# Side-chain changes in a minibinder against the DNA ligase D phosphoesterase domain

The target was a Micromonospora protein annotated as containing the 3'-phosphoesterase domain of DNA ligase D. Its site comprised several strands and neighbouring loops, approached by a helical minibinder of 71 residues.

Target sequence: MPLAFVLHHHRKPRPHFDLRLEEDGVLRSWAVPRGLPDNPSDNRLAIAVADHHLDHLTYEDADKSIADIGTWEEHDRTERRMLFTLHGRAGRRRYALIRTGEGWLLHLTKEQPSDKRR

Starting binder sequence: MEMFENMLAEFEEFLEAPPDLSRAQVLRKYVIYRDVFRVAMEMNGASDRDRRRIERRLRRIVLREIRQRPQ

Folding the sequences together gives this model.
């Protein structure tokens, strides 16, 4: 079964995003206040937060909505870096999460998987 | 230098959530974000001059936020 991801948009305490990746029966979660980057020079802060139950994948309420949802796949992982692809509503994009100490940097990689078959 | 303006704005927003952070909480967020910035600058090949400029701007933001808080 492909592993799921969700990007939640929260209104409170102020607008921000949470990226959640299914792993080991839970949702590994990062707060990403500005959401996912749109280009490789636009690196974003990510803060690891508590794991969530899988029921949260489709959760919404008045202050929380699904901004994107789909599957994800890991390409590489070390203690300090995870390389992965999100397969979202608009297609696929490859990212890196890089540990910088207590925080993380979320980076859109320059090389991207093709959306077209050859 | 311009490529980091979005990250500086992100730091200001990071300090606003949650509201009413203590001075200690502001400083903890500064350390977190400073480390993120340093990695971002290394990845983009920033010069020593640009790195010093950006770190001074981070410190100015932190000082402003601390001055606004009684504790």
């Amino acid at each position: 079964m492909p592993l799921a991801f969700v990007l939640h948009h929260h209104r409170k305490p102020r607008p921000h995003f949470d990226l959640r990746l299914e792993e080991d029966g839970v949702l590994r979660s990062w707060a990403v206040p500005r959401g996912l980057p749109d280009n490789p020079s636009d690196n974003r802060l990510a803060i690891a937060v508590a794991d969530h139950h899988l029921d949260h994948l489709t959760y919404e309420d008045a202050d929380k909505s699904i901004a994107d949802i789909g599957t994800w796949e890991e390409h590489d992982r070390t203690e300090r870096r995870m390389l992965f692809t999100l397969h979202g509503r608009a297609g696929r994009r490859r990212y890196a999460l890089i540990r910088t100490g207590e925080g993380w940097l979320l980076h859109l990689t320059k090389e991207q998987p093709s959306d077209k078959r050859r | 230098m311009e490529m980091f303006e979005n990250m500086l704005a992100e730091f200001e927003e990071f300090l606003e959530a949650p509201p009413d952070l203590s001075r200690a909480q502001v400083l903890r967020k500064y350390v977190i974000y400073r480390d993120v910035f340093r990695v971002a600058m290394e990845m983009n090949g920033a010069s020593d001059r640009d790195r010093r400029r950006i770190e001074r701007r981070l410190r100015r933001i932190v000082l402003r936020e601390i001055r606004q808080r009684p504790q």

All structures and binding changes below came from computational prediction, and none was observed experimentally. Each step changed the binder and was compared with the current lead, initially the starting design.

The binder's first helix initially lay along target R14, R34, L45 and I47. Its second helix met target L45 and the stretch from I98 to H107.

## Step 1: R28K and V36R

Predicted affinity after R28K and V36R stood far below that of the current lead. Binder R28 had formed a salt bridge with target E102, and binder V36 had rested against target T100 and L105. The variant could not be placed reliably, but a long, charged arginine probably suited the valine's largely nonpolar surroundings poorly.

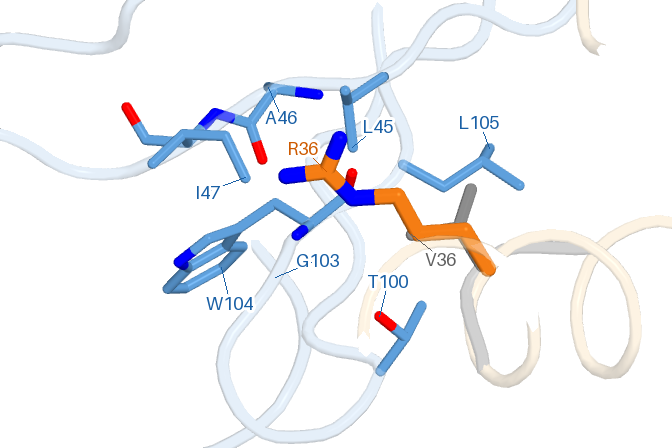
V36R is overlaid on the earlier pose near target L45, T100 and L105, with the old side chain gray, the new one orange and target residues blue. Throughout, dashed lines are the polar contacts of just the one model drawn; the description keeps to bonds found in a majority of the models.

## Step 2: E16V, R28Q and Y33W

E16V, R28Q and Y33W rendered the binder less sticky in the model. The first two removed the charges that had paired with target R14 and E102, while the third enlarged the ring against target L45. The binding geometry became uncertain, leaving their separate effects unresolved.

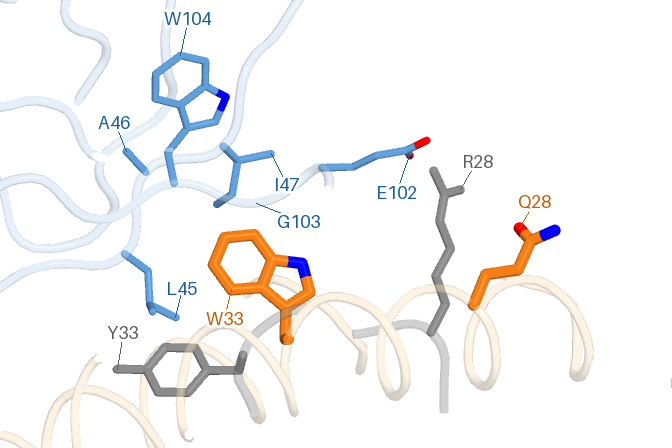
Y33W and R28Q are shown with target L45, I47 and E102.

## Step 3: A9R, E13Q and I32V

A9R, E13Q and I32V were predicted to reduce affinity sharply. Binder A9 had grazed target R34, binder E13 had paired with that arginine, and binder I32 had touched target E102. No dependable complex emerged. Adding a positive charge near target R34 while removing a negative one may have been unfavorable.

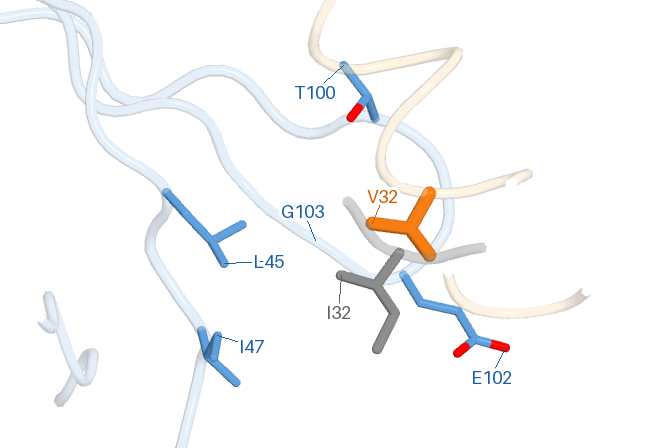
I32V is shown with target T100, E102 and G103.

## Step 4: E10Y, E13D and D35H

Versus the current lead, the variant with E10Y, E13D and D35H bound far worse in the prediction. Binder E10 had fitted against target R34, R44 and L45, hydrogen bonding to the L45 backbone. A bulky tyrosine might not fit there, although the pose was too uncertain to tell. The other changes shortened an acid paired with target R34 and replaced one touching target T100.

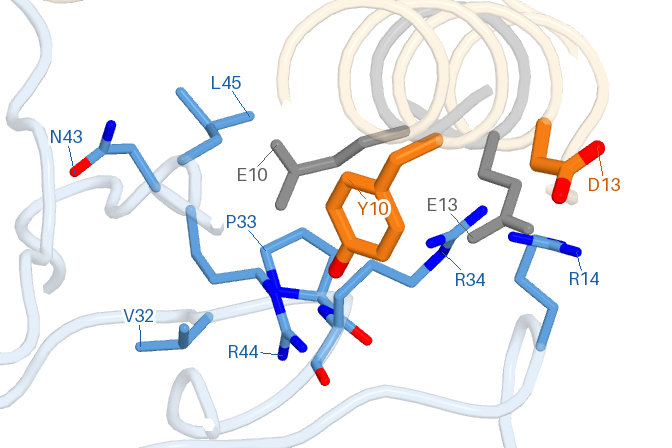
E10Y and E13D are overlaid on the earlier pose near target R14, R34, R44 and L45.

## Step 5: E16G, I32K and Y33L

Computed affinity after E16G, I32K and Y33L fell well below that of the current lead. These changes removed the side chain paired with target R14, put a charge beside target E102 and took the aromatic ring off target L45. Glycine also tends to weaken helices. Without a trustworthy pose, no single cause could be identified.

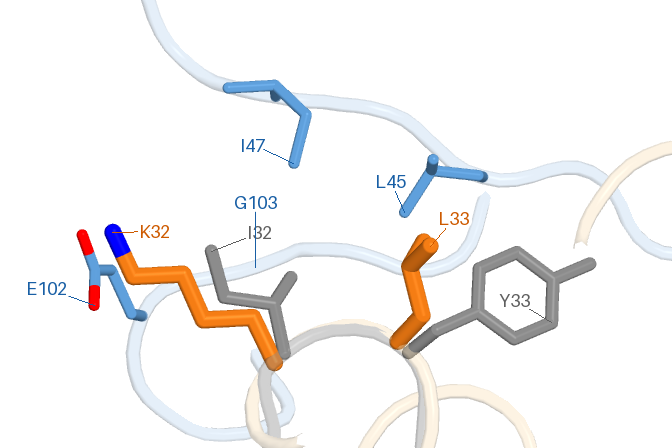
I32K and Y33L are overlaid on the earlier pose near target L45, I47 and E102.

## Step 6: A9S and E16L

A9S and E16L made the binder much stickier in the model. Binder S9 hydrogen bonded to target R34, which alanine had only brushed. Binder L16 replaced the salt bridge to target R14 with packing, while binder A17 drew back from that residue. Arginine has a nonpolar stem, which may explain why leucine could stand in for an acid. Both changes were carried forward.

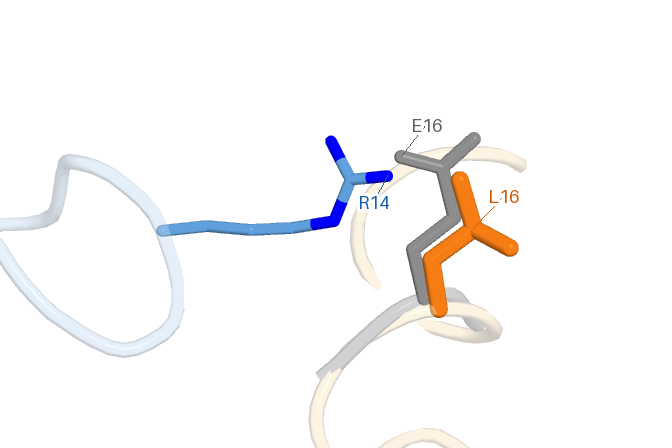
E16L is shown with target R14.

## Step 7: E10D, A17M and Y33F

E10D, A17M and Y33F were predicted to reduce affinity. Binder D10 formed a salt bridge with target R34 but lacked glutamate's hydrogen bond to the target L45 backbone. Binder M17 reached target P13 and R14, and binder F33 stayed against target L45.

Binder M3 and N6 gained contacts, but binder S9 and E13 lost their bonds to target R34, and binder F14 left target L45. The losses along the first helix may have outweighed the gains.

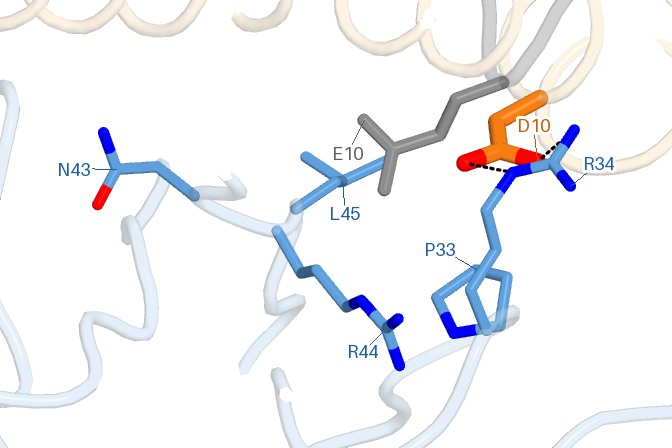
E10D is shown with target R34, R44 and L45.

## Step 8: E10D, F14H and A17M

With E10D, F14H and A17M, modelled binding was far worse than for the current lead. Besides shortening the acid at binder position 10 and enlarging position 17, this set put a more polar ring where phenylalanine had covered target L45 and I47. The variant's placement was doubtful, so its contacts offered no explanation.

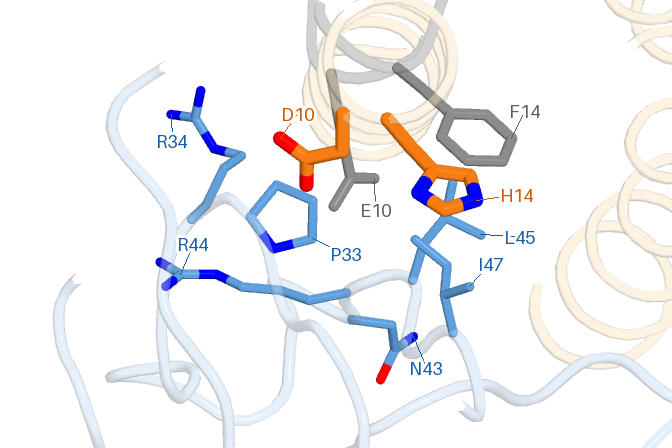
E10D and F14H are shown with target R34, L45 and I47.

## Step 9: Y33K and M43S

Predicted affinity after Y33K and M43S stood far below that of the current lead. Binder Y33 had covered target L45, and binder M43 had reached target I98, L105 and H107. No reliable arrangement was found. A charged lysine and a short serine plausibly left both patches poorly covered.

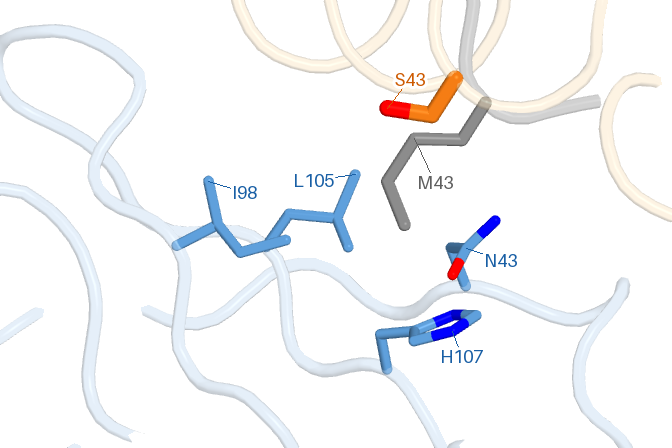
M43S is overlaid on the earlier pose near target I98, L105 and H107.

## Step 10: L16E and I32F

L16E and I32F left the binder much less sticky in the model, with its position unresolved. The first change undid the leucine against target R14, and the second put a large ring beside target E102. Reversing part of step 6 may have contributed, as may crowding by the phenylalanine.

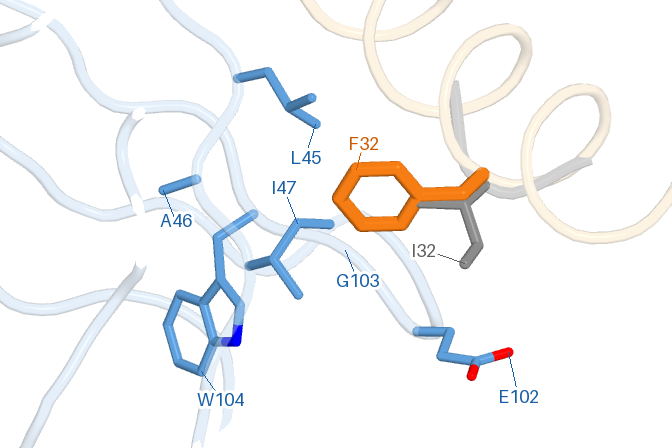
I32F is overlaid on the earlier pose near target E102, G103 and W104.

## Step 11: S9G, R28K and V36I

S9G, R28K and V36I were predicted to reduce affinity greatly. They removed the hydroxyl bonded to target R34, altered the partner of target E102 and added bulk against target L45, T100 and L105. The model gave no credible complex to explain the loss.

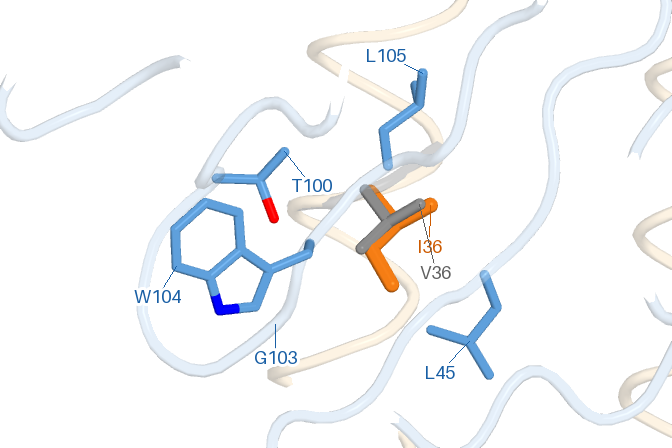
V36I is overlaid on the earlier pose near target L45, T100 and L105.

## Step 12: S9G and A17M

Versus the current lead, the variant with S9G and A17M was predicted to bind better. Binder G9 gave up the hydrogen bond to target R34. Binder M17, in the loop after the first helix, lay against target R14 and H16, whereas alanine had scarcely reached R14. The longer side chain probably more than repaid the lost bond, though it was not tested alone. Both changes were kept.

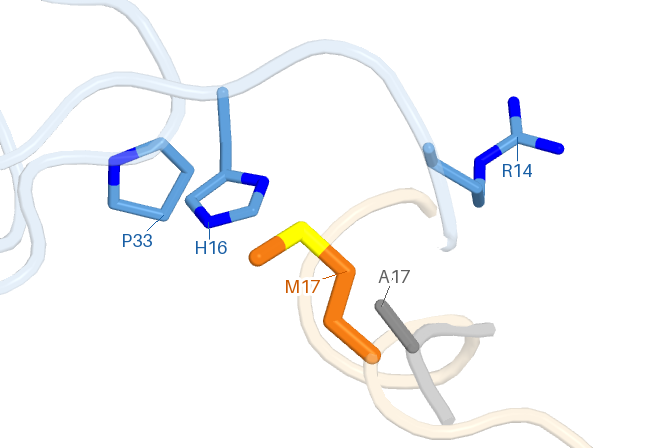
A17M is shown with target R14, H16 and P33.

## Step 13: M3E, E10D and D35P

Computed affinity after M3E, E10D and D35P stood above that of the current lead. Binder D10 settled against target P33, R34 and L45 and hydrogen bonded to the backbone of R34 as well as L45. Binder E3 made closer contact with target S41, while binder P35 largely withdrew from target T100.

Binder N6 traded its backbone hydrogen bond with target R34 for new bonds to R34 and D42. Binder E13 lost its salt bridge to target R34, and binder F14 left target L45. E10D had accompanied losses in steps 7 and 8, so any benefit apparently depended on its surroundings. All three changes were carried forward.

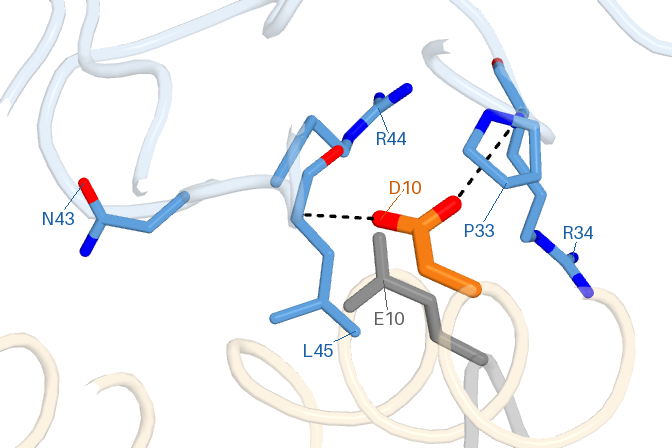
E10D is shown with target P33, R34 and L45.

## Step 14: E3Q, F14H and R67A

E3Q, F14H and R67A left the binder about as sticky as before in the model. Binder Q3 still touched target S41, binder H14 still touched target I47, and position 67 on the third helix had no persistent target contact. Binder Y33 exchanged a hydrogen bond to the target A46 backbone for contact with I47. The largely conserved packing may explain the tolerance. The current lead was retained.

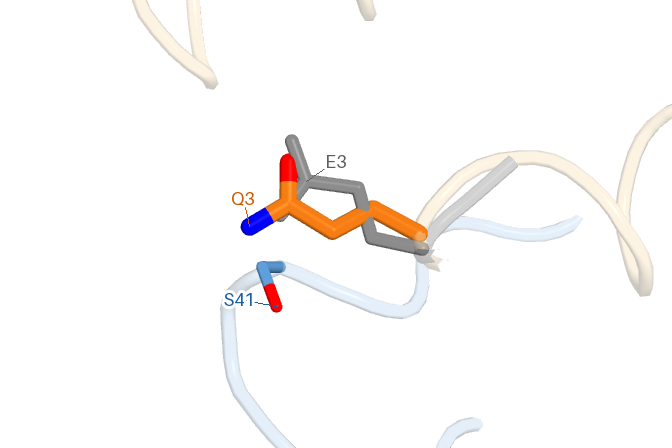
E3Q is shown with target S41.

## Step 15: E13D, Y33F and V39L

E13D, Y33F and V39L were predicted to enhance affinity. Binder D13 formed salt bridges with target R14 and R34, where glutamate had paired only with R14. Binder F33 lost the hydrogen bond to the target A46 backbone but added I47 to its contacts with L45 and G103. Binder L39 reached target I98 and L105 instead of T100.

Binder F14 also spread onto target A31, P33 and L45, although binder N6 lost its bond to target R34 and binder F11 left L45. Broader nonpolar contact and the added charge pairing plausibly drove the gain. This variant became the current lead.

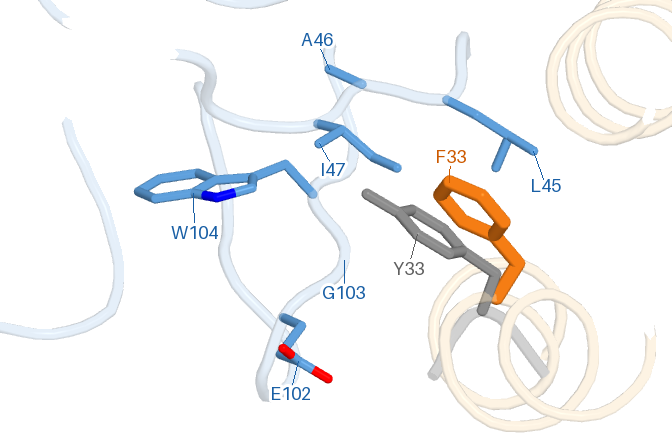
Y33F is shown with target L45, A46, I47 and G103.

## Step 16: F33Y and N44A

With F33Y and N44A, modelled binding was worse than for the current lead. Binder Y33 kept the ring's packing and regained the hydrogen bond to the target A46 backbone. Binder A44, however, lost asparagine's hydrogen bonds to target N43 and the S41 backbone.

Binder D13 and F14 also slipped off target P33, and F14 off target A31, despite small gains elsewhere. Losing the polar attachment at binder position 44 was a likely cause, though not an isolated one.

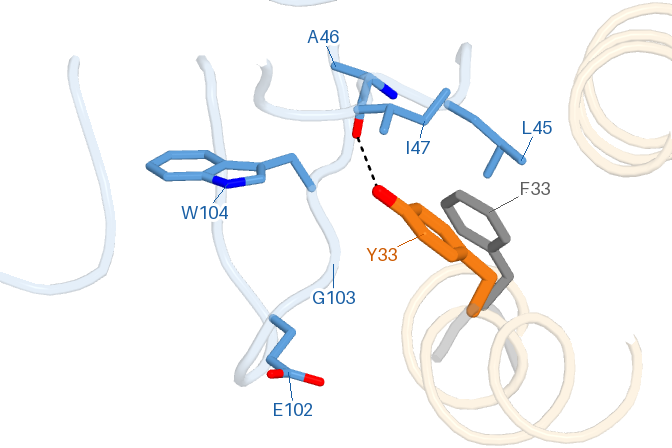
F33Y is shown with target L45, A46, I47 and G103.

## Step 17: L16P and A40L

Predicted affinity after L16P and A40L stood far below that of the current lead, and the pose was uncertain. Proline may have distorted the end of the first helix, where binder L16 had met target R14. Leucine may also have been too large for the space binder A40 occupied against target N43.

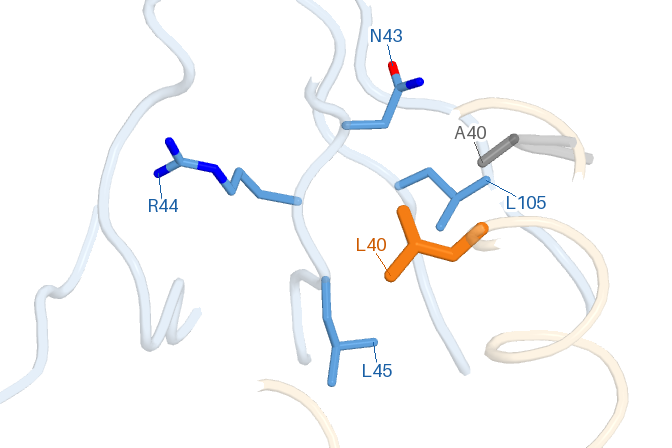
A40L is shown with target N43, R44, L45 and L105.

## Step 18: V36I and M43Q

V36I and M43Q made the binder about equally sticky in the model. Binder I36 retained valine's contacts with target L45, T100, G103, W104 and L105. Binder Q43 replaced packing on target I98, L105 and H107 with a hydrogen bond to H107, possibly an even trade. Binder M7 lost contact with target R44. Neither change was kept.

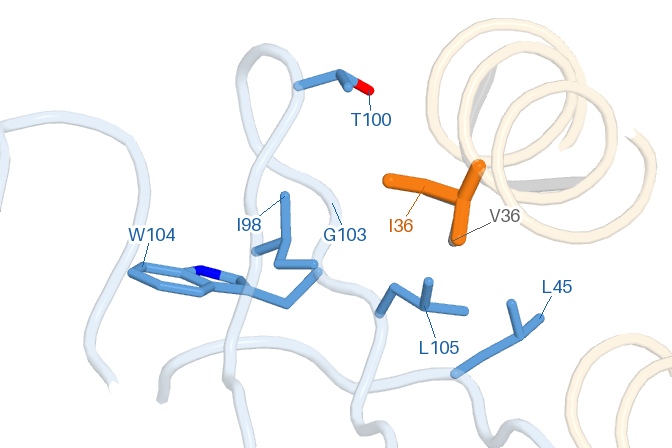
V36I is shown with target L45, T100, W104 and L105.

## Step 19: N6S and F11W

N6S and F11W were predicted to reduce affinity substantially. Binder N6 had hydrogen bonded to target D42 and leaned on target R44, while binder F11 had only skimmed target L45. No convincing pose remained. Serine may have been too short to keep the bond, or tryptophan too bulky for its position.

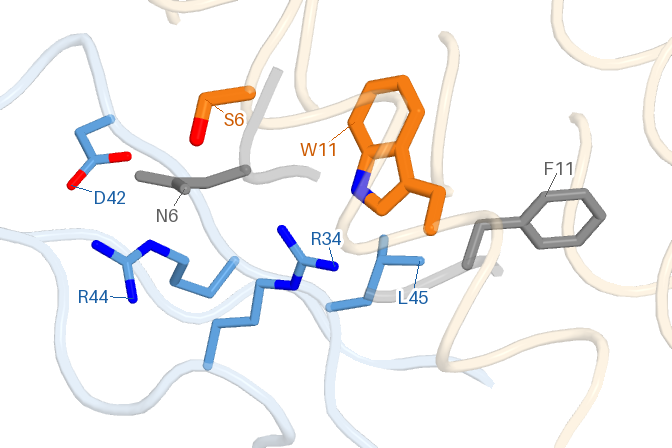
N6S and F11W are overlaid on the earlier pose near target D42, R44 and L45.

## The resulting design

The best design came from step 15. It had a confidently modelled interface and far better predicted affinity than the start, from which it differed by M3E, A9G, E10D, E13D, E16L, A17M, Y33F, D35P and V39L.

Final binder sequence: MEEFENMLGDFEDFLLMPPDLSRAQVLRKYVIFRPVFRLAMEMNGASDRDRRRIERRLRRIVLREIRQRPQ

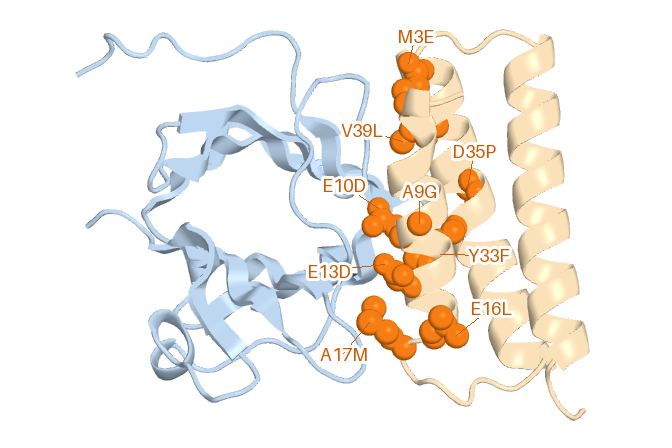
The final complex is shown with the target pale blue, the binder pale orange and side chains that differ from the start as orange spheres.

## What the predictions favor

Because changes always came in groups, these preferences are inferences. The predictions favor nonpolar coverage centered on target L45 and extending to I47, I98 and L105, supplied by binder M7, F14, F33, V36, F37, L39 and M43. Position 33 appears to need a ring of phenylalanine or tyrosine size, and position 36 a branched aliphatic side chain. Histidine at 14 and glutamine at 43 were each tolerated in one setting.

Around this patch, the predictions favor acids at binder positions 10 and 13, the first bonding to the target R34 and L45 backbone and the second pairing with target R14 and R34. Leucine at 16 and methionine at 17 cover the target R14 loop. Asparagines at 6 and 44 hydrogen bond to target S41 through N43.

The predictions argue against positive charges at binder positions 9, 32, 33 and 36, added bulk at 10, 11, 32 and 40, and glycine or proline at 16. Replacing binder R28 also accompanied a predicted loss each time, although it made no steady contact in the final complex.